# A nanobody against the methionine-rich surface of PCu(A)C

How does a protein grip a surface made largely of methionine? These side chains are flexible, greasy and poor at hydrogen bonding, so a partner must rely on close fit and on the polar groups scattered among them. Our target, the copper chaperone PCu(A)C from Deinococcus maricopensis, poses this problem to a nanobody.

Target sequence: MLAGAAAPAAPVLVSGAFVQATAPGVPDASVYLTLRNKGARALVLTGGSTAAARSVVPMQQMNMSGMTMMHDMTSVTVPAGATVVFRPGGDHLMLKGVRAPLKAGASVNVTLHFKGYAPLKVTLPVKRL

Starting nanobody: QVQLVESGGGLVQAGGSLRLSCTASGYTGTFNIMAWYRQAPGKERELVAAIASSGYANYADSVKGRFTISRDNTKNTVSLQMDSLKPEDTAVYYCNALRPPGWRSKPDQFWGQGTQVTVSS

Predicted starting complex, target first:
């Protein structure tokens, strides 16, 4: 290749990944997964993309005196050698504006975006929680 | 240093409305979450409503549908529109703001001095 080098693959292991089946009338779906940074530098997850929804964004979820709060994040940092777990009831990725209901037993393809790395494709089974 | 100042409290008859406002100074960034708490005499302080910098808001069940929280990120101002007020809403209302945490860190919290809301029957 004489022009532009391809971005390197992110040194990350993705495991336990799934997306929650949508409830009737709900346009958003939560994505849960585990990220293990196998590299020597911090990884910066900036979000993702999917044909199944308008956007994929990281969400921080916190409990304030029994009240659950969520807010969009521009990124999530996974320190070198660290593991970050996105689990039900905690931080997660969100598919915003799903184009069709997500039914348990189906799959959704999502591409994760790590700053400075090639996009990472992940297949998410759809599960009912 | 960060200072939060509330305003807009007062005495109002049941069924009436009030708008609380809180402005933060001494912080040039955007607070991760701003919130309103209240404390009635002899009771524990309770979270009433909270709003993230994204605009995502949540409410205590007792005020849902009657109160609306909003914020202006450029002015670090949070407001609470309180409609259909009841005597049970009588309390000192406190502004609360959380500085953005590092990933997986606890945020620093800041509190205002409080403003009295009294709802007469």

All structures and outcomes here are computed, with predicted complexes judged at their interface, and none is measured. Numbering runs sequentially along each chain, without an antibody scheme. Each trial makes substitutions in the parent sequence, the best nanobody so far.

## CDR1 and its neighbours

Trial 1. What happens if we change isoleucine 33 to leucine and asparagine 96 to phenylalanine?

Prediction: The variant is inferior by the score. The parent's Ile33, in CDR1, rests against target Met62, Met64 and Met69, while Asn96 in CDR3 only grazes Met64. Leucine keeps the greasiness but moves the branch point, which might spoil the fit. No reliable pose emerges, so the new contacts are unknown.

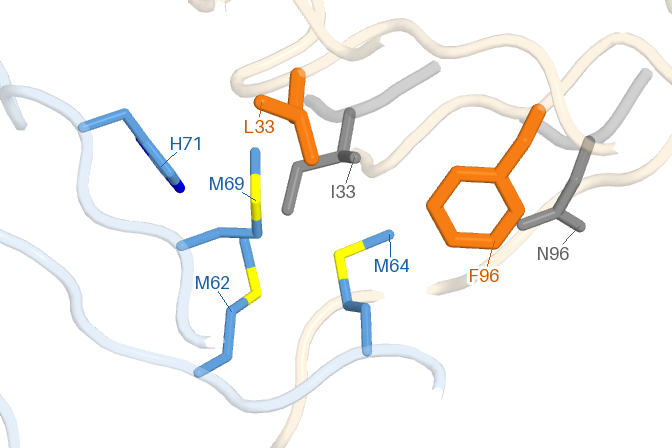
Isoleucine 33 to leucine and asparagine 96 to phenylalanine near target Met62, Met64 and Met69, with old side chains gray, new ones orange and target residues blue. In every panel, a dashed line is a polar contact in that particular model; the discussion ignores those that don't recur across predictions.

Trial 2. What about isoleucine 33 to tyrosine, tyrosine 56 to glutamate and tyrosine 59 to arginine?

Prediction: Together they are expected to destabilize the complex, and its arrangement is uncertain. The parent's Tyr56, in CDR2, lies against target Met69 and Met70, where a carboxylate seems a poor replacement for a ring. Its Tyr59 hardly reaches target Met67.

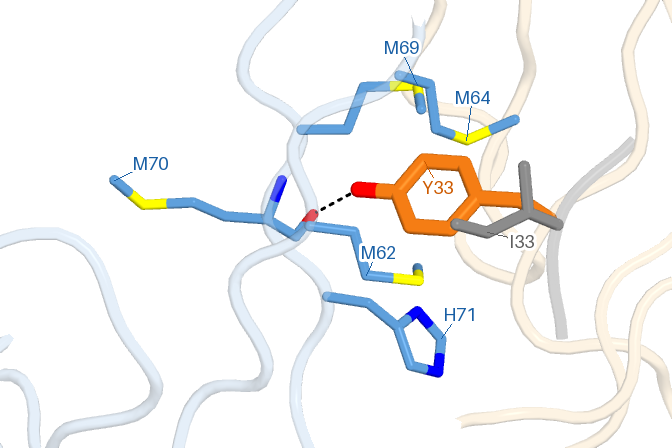
Isoleucine 33 to tyrosine near target Met62, Met64 and Met69.

Trial 3. Suppose we pair isoleucine 33 to leucine with asparagine 96 to glutamate?

Prediction: This is inferior by the score, with no dependable pose. Leu33 has now accompanied both an aromatic and an acidic residue 96, which casts suspicion on leucine without isolating it.

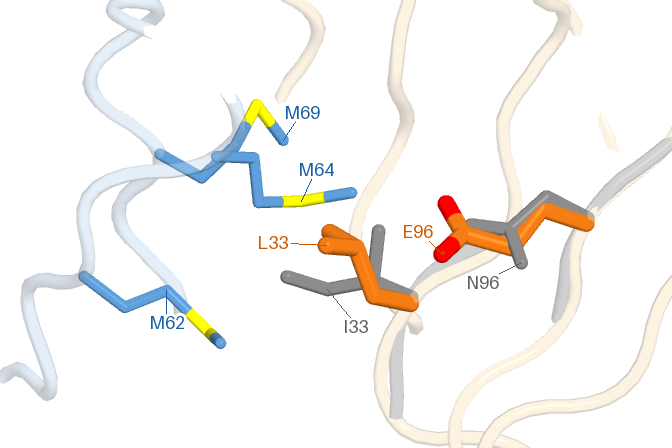
Isoleucine 33 to leucine and asparagine 96 to glutamate, overlaid on the parent pose near target Met62, Met64 and Met69.

Trial 4. How do isoleucine 33 to proline and arginine 104 to serine fare?

Prediction: The modelled complex is destabilized and its geometry doubtful. Arg104 in CDR3 merely brushes target Val84. Proline constrains the backbone and shortens the reach toward the methionines, making it the likelier cause.

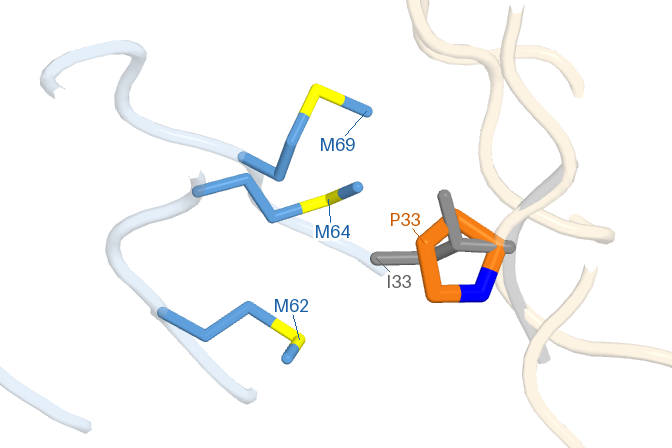
Isoleucine 33 to proline, overlaid on the parent pose near target Met62, Met64 and Met69.

Trial 5. What follows from asparagine 32 to leucine, tyrosine 56 to aspartate and arginine 104 to leucine?

Prediction: The score rates the variant inferior, and its placement is unresolved. The parent's Asn32 touches and hydrogen-bonds to target His71. Leucine's side chain cannot make that bond, and Asp56 puts charge where a ring met methionines.

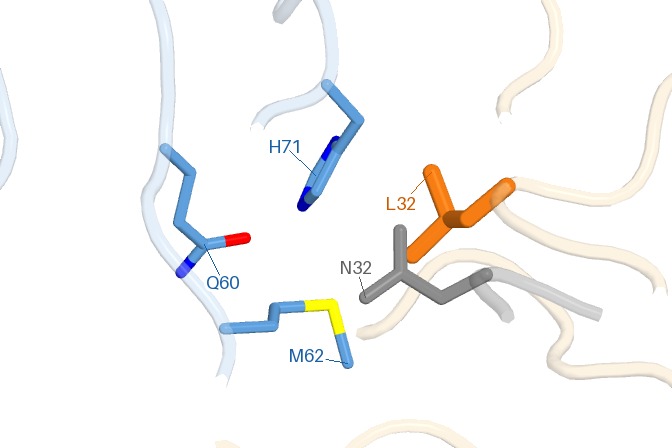
Asparagine 32 to leucine near target Met62 and His71.

## CDR2 and its neighbours

Trial 6. What if we change serine 54 to arginine, tyrosine 56 to arginine and leucine 98 to proline?

Prediction: These substitutions are predicted to destabilize the complex, with no trustworthy pose. Ser54 only skims target Met70, but Tyr56 and CDR3's Leu98, which meets target Met64, both supply nonpolar contact that may be lost.

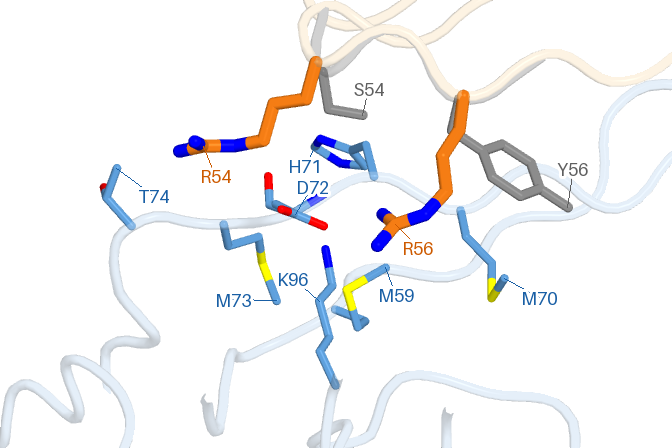
Serine 54 and tyrosine 56 to arginine, overlaid on the parent pose near target Met70, Asp72 and Lys96.

Trial 7. What do alanine 50 to lysine and alanine 52 to methionine do?

Prediction: The pair is inferior by the score and cannot be placed reliably. Ala50 already reaches target Met64 and Met69 with just a methyl group, so lysine may bring too much bulk and charge. Ala52 sits at the fringe of target Met69, Met70 and His71.

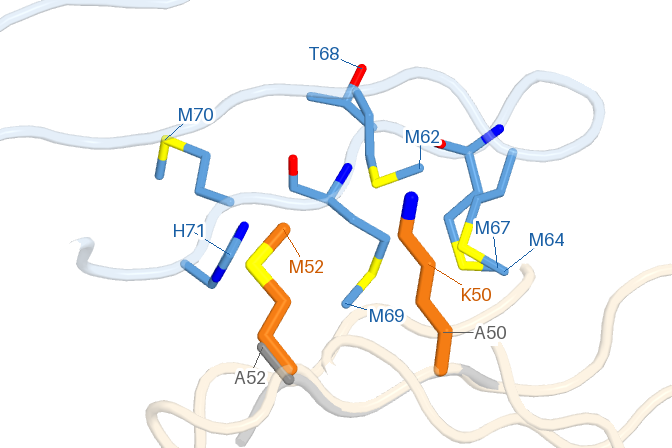
Alanine 50 to lysine and alanine 52 to methionine, overlaid on the parent pose near target Met64, Met69 and His71.

Trial 8. And asparagine 58 to phenylalanine with tyrosine 59 to asparagine?

Prediction: Destabilization is expected, though the pose is uncertain. The parent's Asn58 leans on target Met67 and hydrogen-bonds to the backbone of Thr68. A phenyl ring could supply the packing but not the bond.

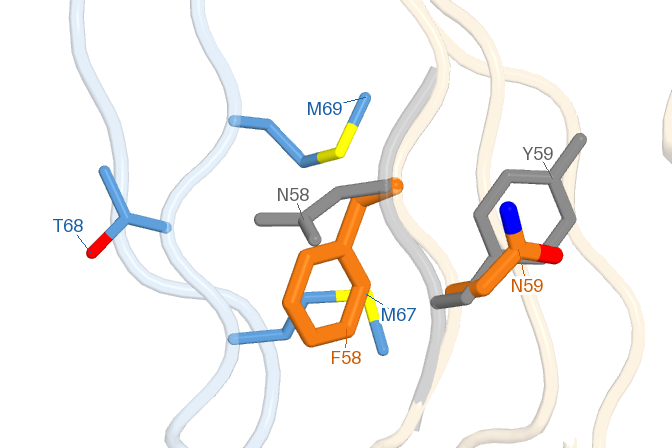
Asparagine 58 to phenylalanine and tyrosine 59 to asparagine, overlaid on the parent pose near target Met67 and Thr68.

Trial 9. How does the nanobody respond to isoleucine 33 to valine and tyrosine 56 to isoleucine?

Prediction: It is inferior by the score, without a settled pose. Both positions stay hydrophobic but shrink, so size and shape may matter as well as greasiness. Their effects cannot be separated.

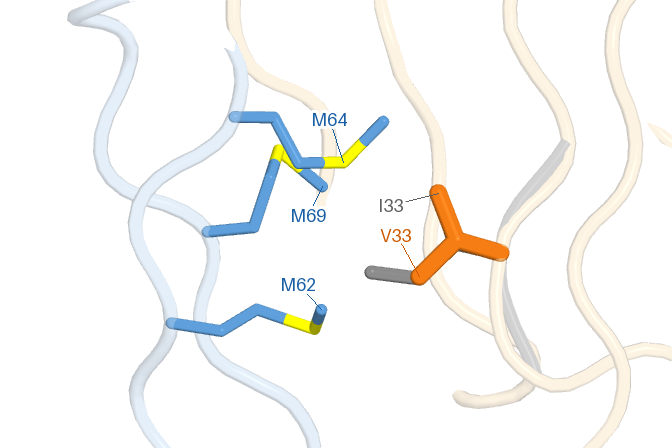
Isoleucine 33 to valine, overlaid on the parent pose near target Met62, Met64 and Met69.

Trial 10. What of asparagine 32 to arginine and alanine 50 to arginine?

Prediction: The computed complex is destabilized, and its structure is unreliable. Long cations replace compact residues facing target His71, Met64 and Met69, plausibly crowding the site. The starting nanobody remains the parent sequence.

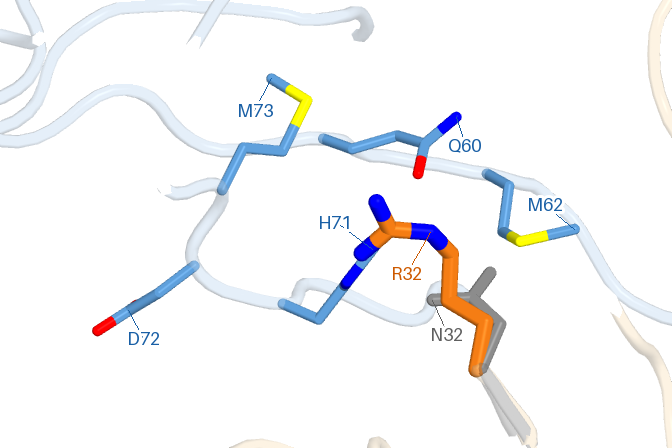
Asparagine 32 to arginine, overlaid on the parent pose near target His71 and Asp72.

## Around the target's His71

Trial 11. What comes of asparagine 32 to serine and arginine 104 to lysine?

Prediction: The variant is superior by the score and becomes the parent sequence. Ser32 preserves both the packing and the hydrogen bond with target His71, while Lys104 finds no lasting partner. The nanobody's Pro101 gains contact with target His71 and backbone hydrogen bonding to Thr74. A shift in CDR3 may therefore explain the gain.

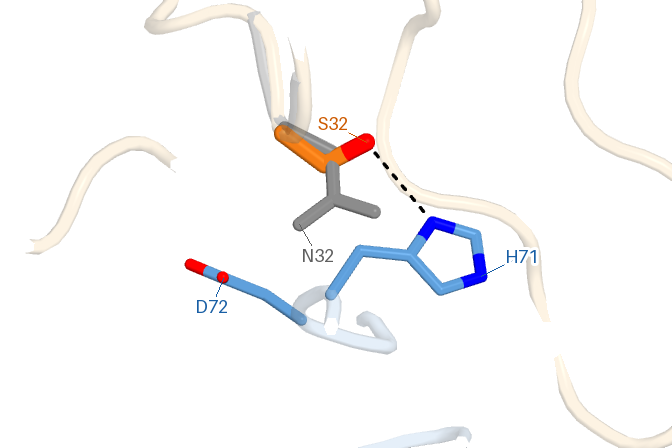
Asparagine 32 to serine near target His71 and Asp72, with the old binder overlaid on the new pose.

Trial 12. Where do isoleucine 33 to valine and proline 100 to phenylalanine take us?

Prediction: They are predicted to stabilize the complex greatly, and both carry forward. Pro100 scarcely met target Asp72 and Thr74, whereas Phe100 nestles against Met62, His71 and Met73. Aromatic rings pair well with methionine sulfur, so this is a plausible source of the gain, though it is not isolated. The nanobody's Trp103 adds target Met59 and Gln60, and its Ala52 gains His71.

There are costs. Val33 keeps target Met64 and His71 but loses Met69, Ser32 loses its hydrogen bond, and Pro101 gives up its His71 contact and its backbone-to-backbone bond with Thr74.

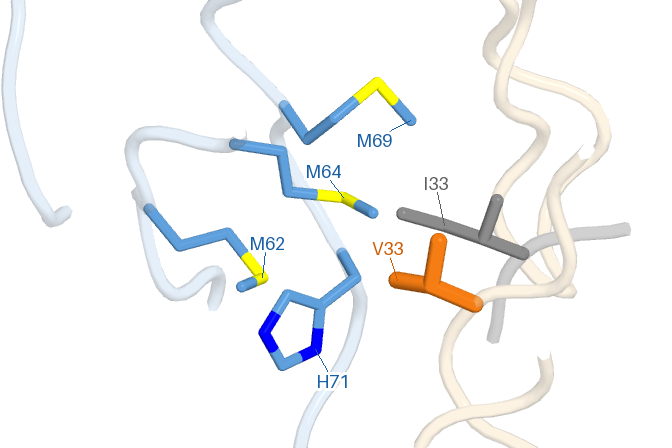
Isoleucine 33 to valine near target Met64, Met69 and His71.

Trial 13. Now what about serine 32 to asparagine, valine 33 to isoleucine and serine 54 to aspartate?

Prediction: The score finds this superior, giving a new parent sequence. Ile33 adds target Met62 and Met69 to valine's contacts. Asn32 stays against target His71 and hydrogen-bonds to the Asp72 backbone, while the nanobody's Ser53 also bonds to Asp72. Asp54 turns serine's marginal contact with target Lys96 into a salt bridge. Fuller packing and paired charges may both contribute.

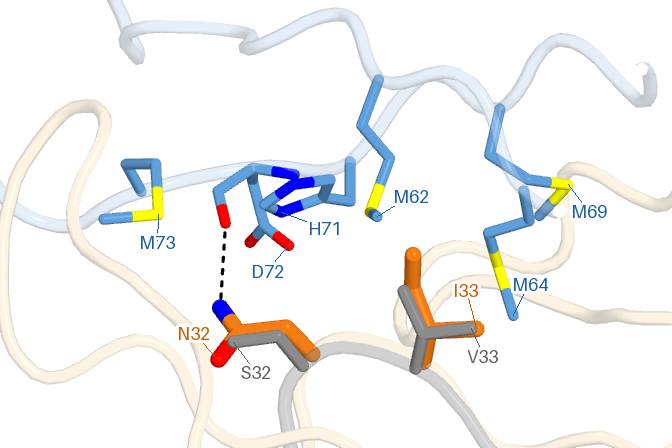
Valine 33 to isoleucine and serine 32 to asparagine near target Met62, Met69, His71 and Asp72.

## CDR3 and the methionine patch

Trial 14. What results from asparagine 58 to serine, tryptophan 103 to histidine and lysine 104 to isoleucine?

Prediction: The variant is far inferior by the score. Ser58 keeps asparagine's contacts, which points toward CDR3. Trp103 spans target Met59, Gln60, Met73, Val76, Phe86 and Asp91, but the smaller His103 only grazes Ser75. In this parent, Lys104 forms a salt bridge with target Asp91 and hydrogen bonds with Gln60 and Gln61. Ile104 retains none of them.

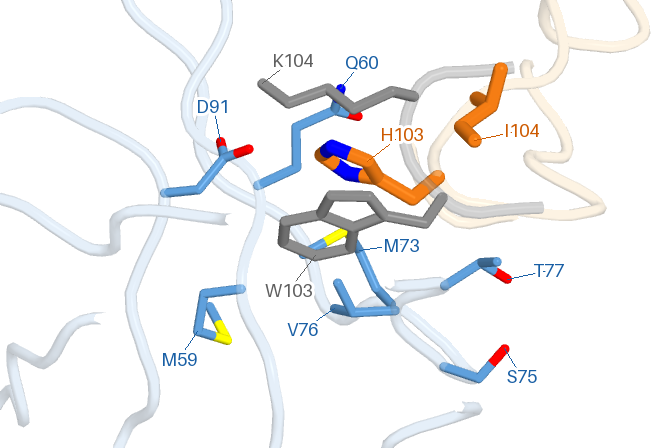
Tryptophan 103 to histidine and lysine 104 to isoleucine near target Gln60, Met73, Ser75 and Asp91.

Trial 15. What happens with tyrosine 59 to tryptophan and tryptophan 103 to leucine?

Prediction: A large destabilization is predicted. The nanobody's position 59 remains peripheral to target Met67, while Leu103 holds only target Met73 and Val76. The nanobody's Leu98 and Phe100 also lose methionine contacts, suggesting that the broad indole helps seat the whole loop.

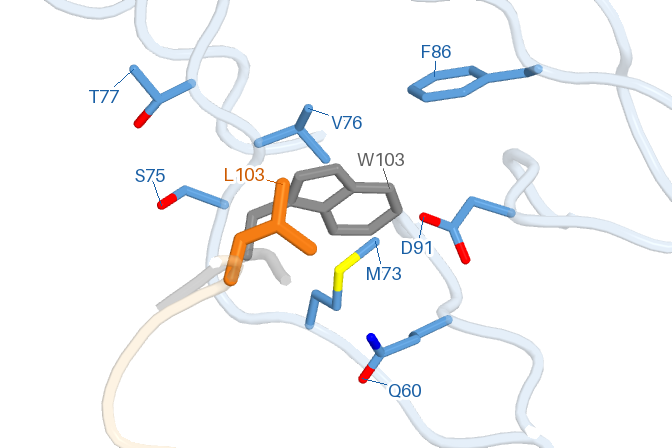
Tryptophan 103 to leucine near target Met73, Val76 and Phe86.

Trial 16. And if alanine 50 to valine accompanies tryptophan 103 to leucine?

Prediction: By the score, this is much inferior. Val50 keeps alanine's contacts with target Met64 and Met69, but Leu103 merely skirts Ser75 and Thr77. Tryptophan's removal is common to these large losses and is their likeliest cause.

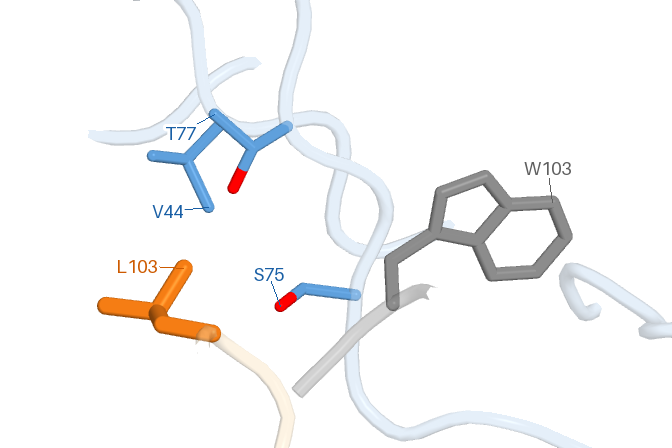
Tryptophan 103 to leucine near target Ser75 and Thr77, with the old binder overlaid on the new pose.

Trial 17. How do isoleucine 33 to histidine and alanine 35 to glutamine compare with the parent?

Prediction: They are expected to destabilize the complex. His33 gains a hydrogen bond to target His71 but loses Met64, and Gln35 remains marginal. The nanobody's Ala50, Ala52 and Tyr56 each lose packing too. The new bond apparently cannot repay that loss of fit.

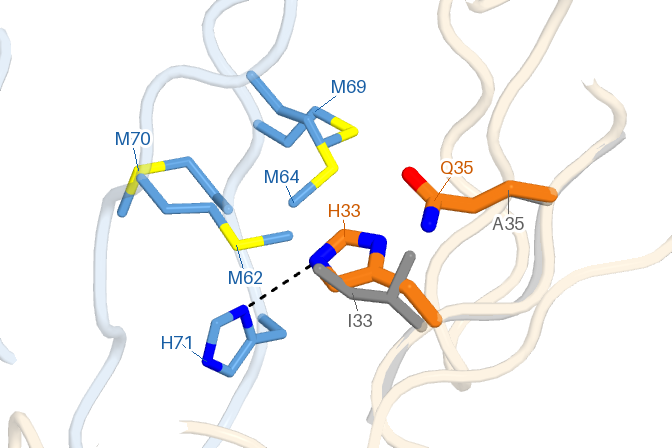
Isoleucine 33 to histidine and alanine 35 to glutamine near target Met64, Met69 and His71.

## The whole interface

The best design comes from trial 13. It is far superior to the start by the score, with a confidently predicted interface. Its net substitutions are serine 54 to aspartate, proline 100 to phenylalanine and arginine 104 to lysine.

Final nanobody: QVQLVESGGGLVQAGGSLRLSCTASGYTGTFNIMAWYRQAPGKERELVAAIASDGYANYADSVKGRFTISRDNTKNTVSLQMDSLKPEDTAVYYCNALRFPGWKSKPDQFWGQGTQVTVSS

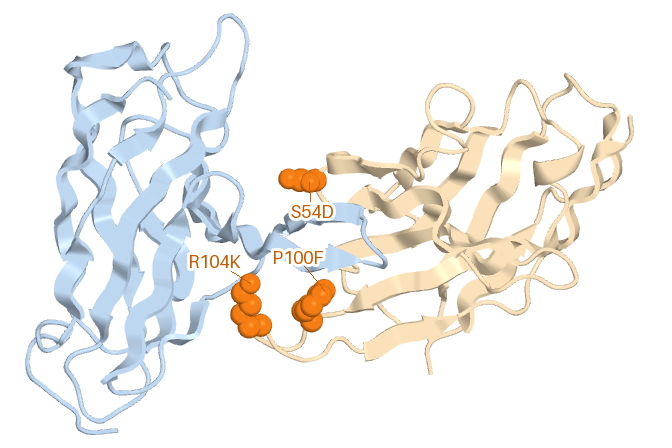
The final complex, target pale blue and binder pale orange, with side chains that differ from the start as orange spheres.

What does this target want? The predictions favor broad aromatic side chains in CDR3, with Trp103 reaching from target Met59 to Phe86 and Phe100 against Met62, His71 and Met73. The target's methionines from Met62 to Met70 are covered by the nanobody's branched Ile33, small Ala50, aromatic Tyr56, Leu98 and the untested framework residue Leu47.

Polar groups are favored where they have partners: Asn32 and Ser53 with target Asp72, Asn58 with the Thr68 backbone, Asp54 with Lys96, and Lys104 with Asp91. Although no substitution is tested alone, the predictions argue against shrinking Trp103, putting charge at nanobody positions 50 or 56, or trading methionine packing for a hydrogen bond.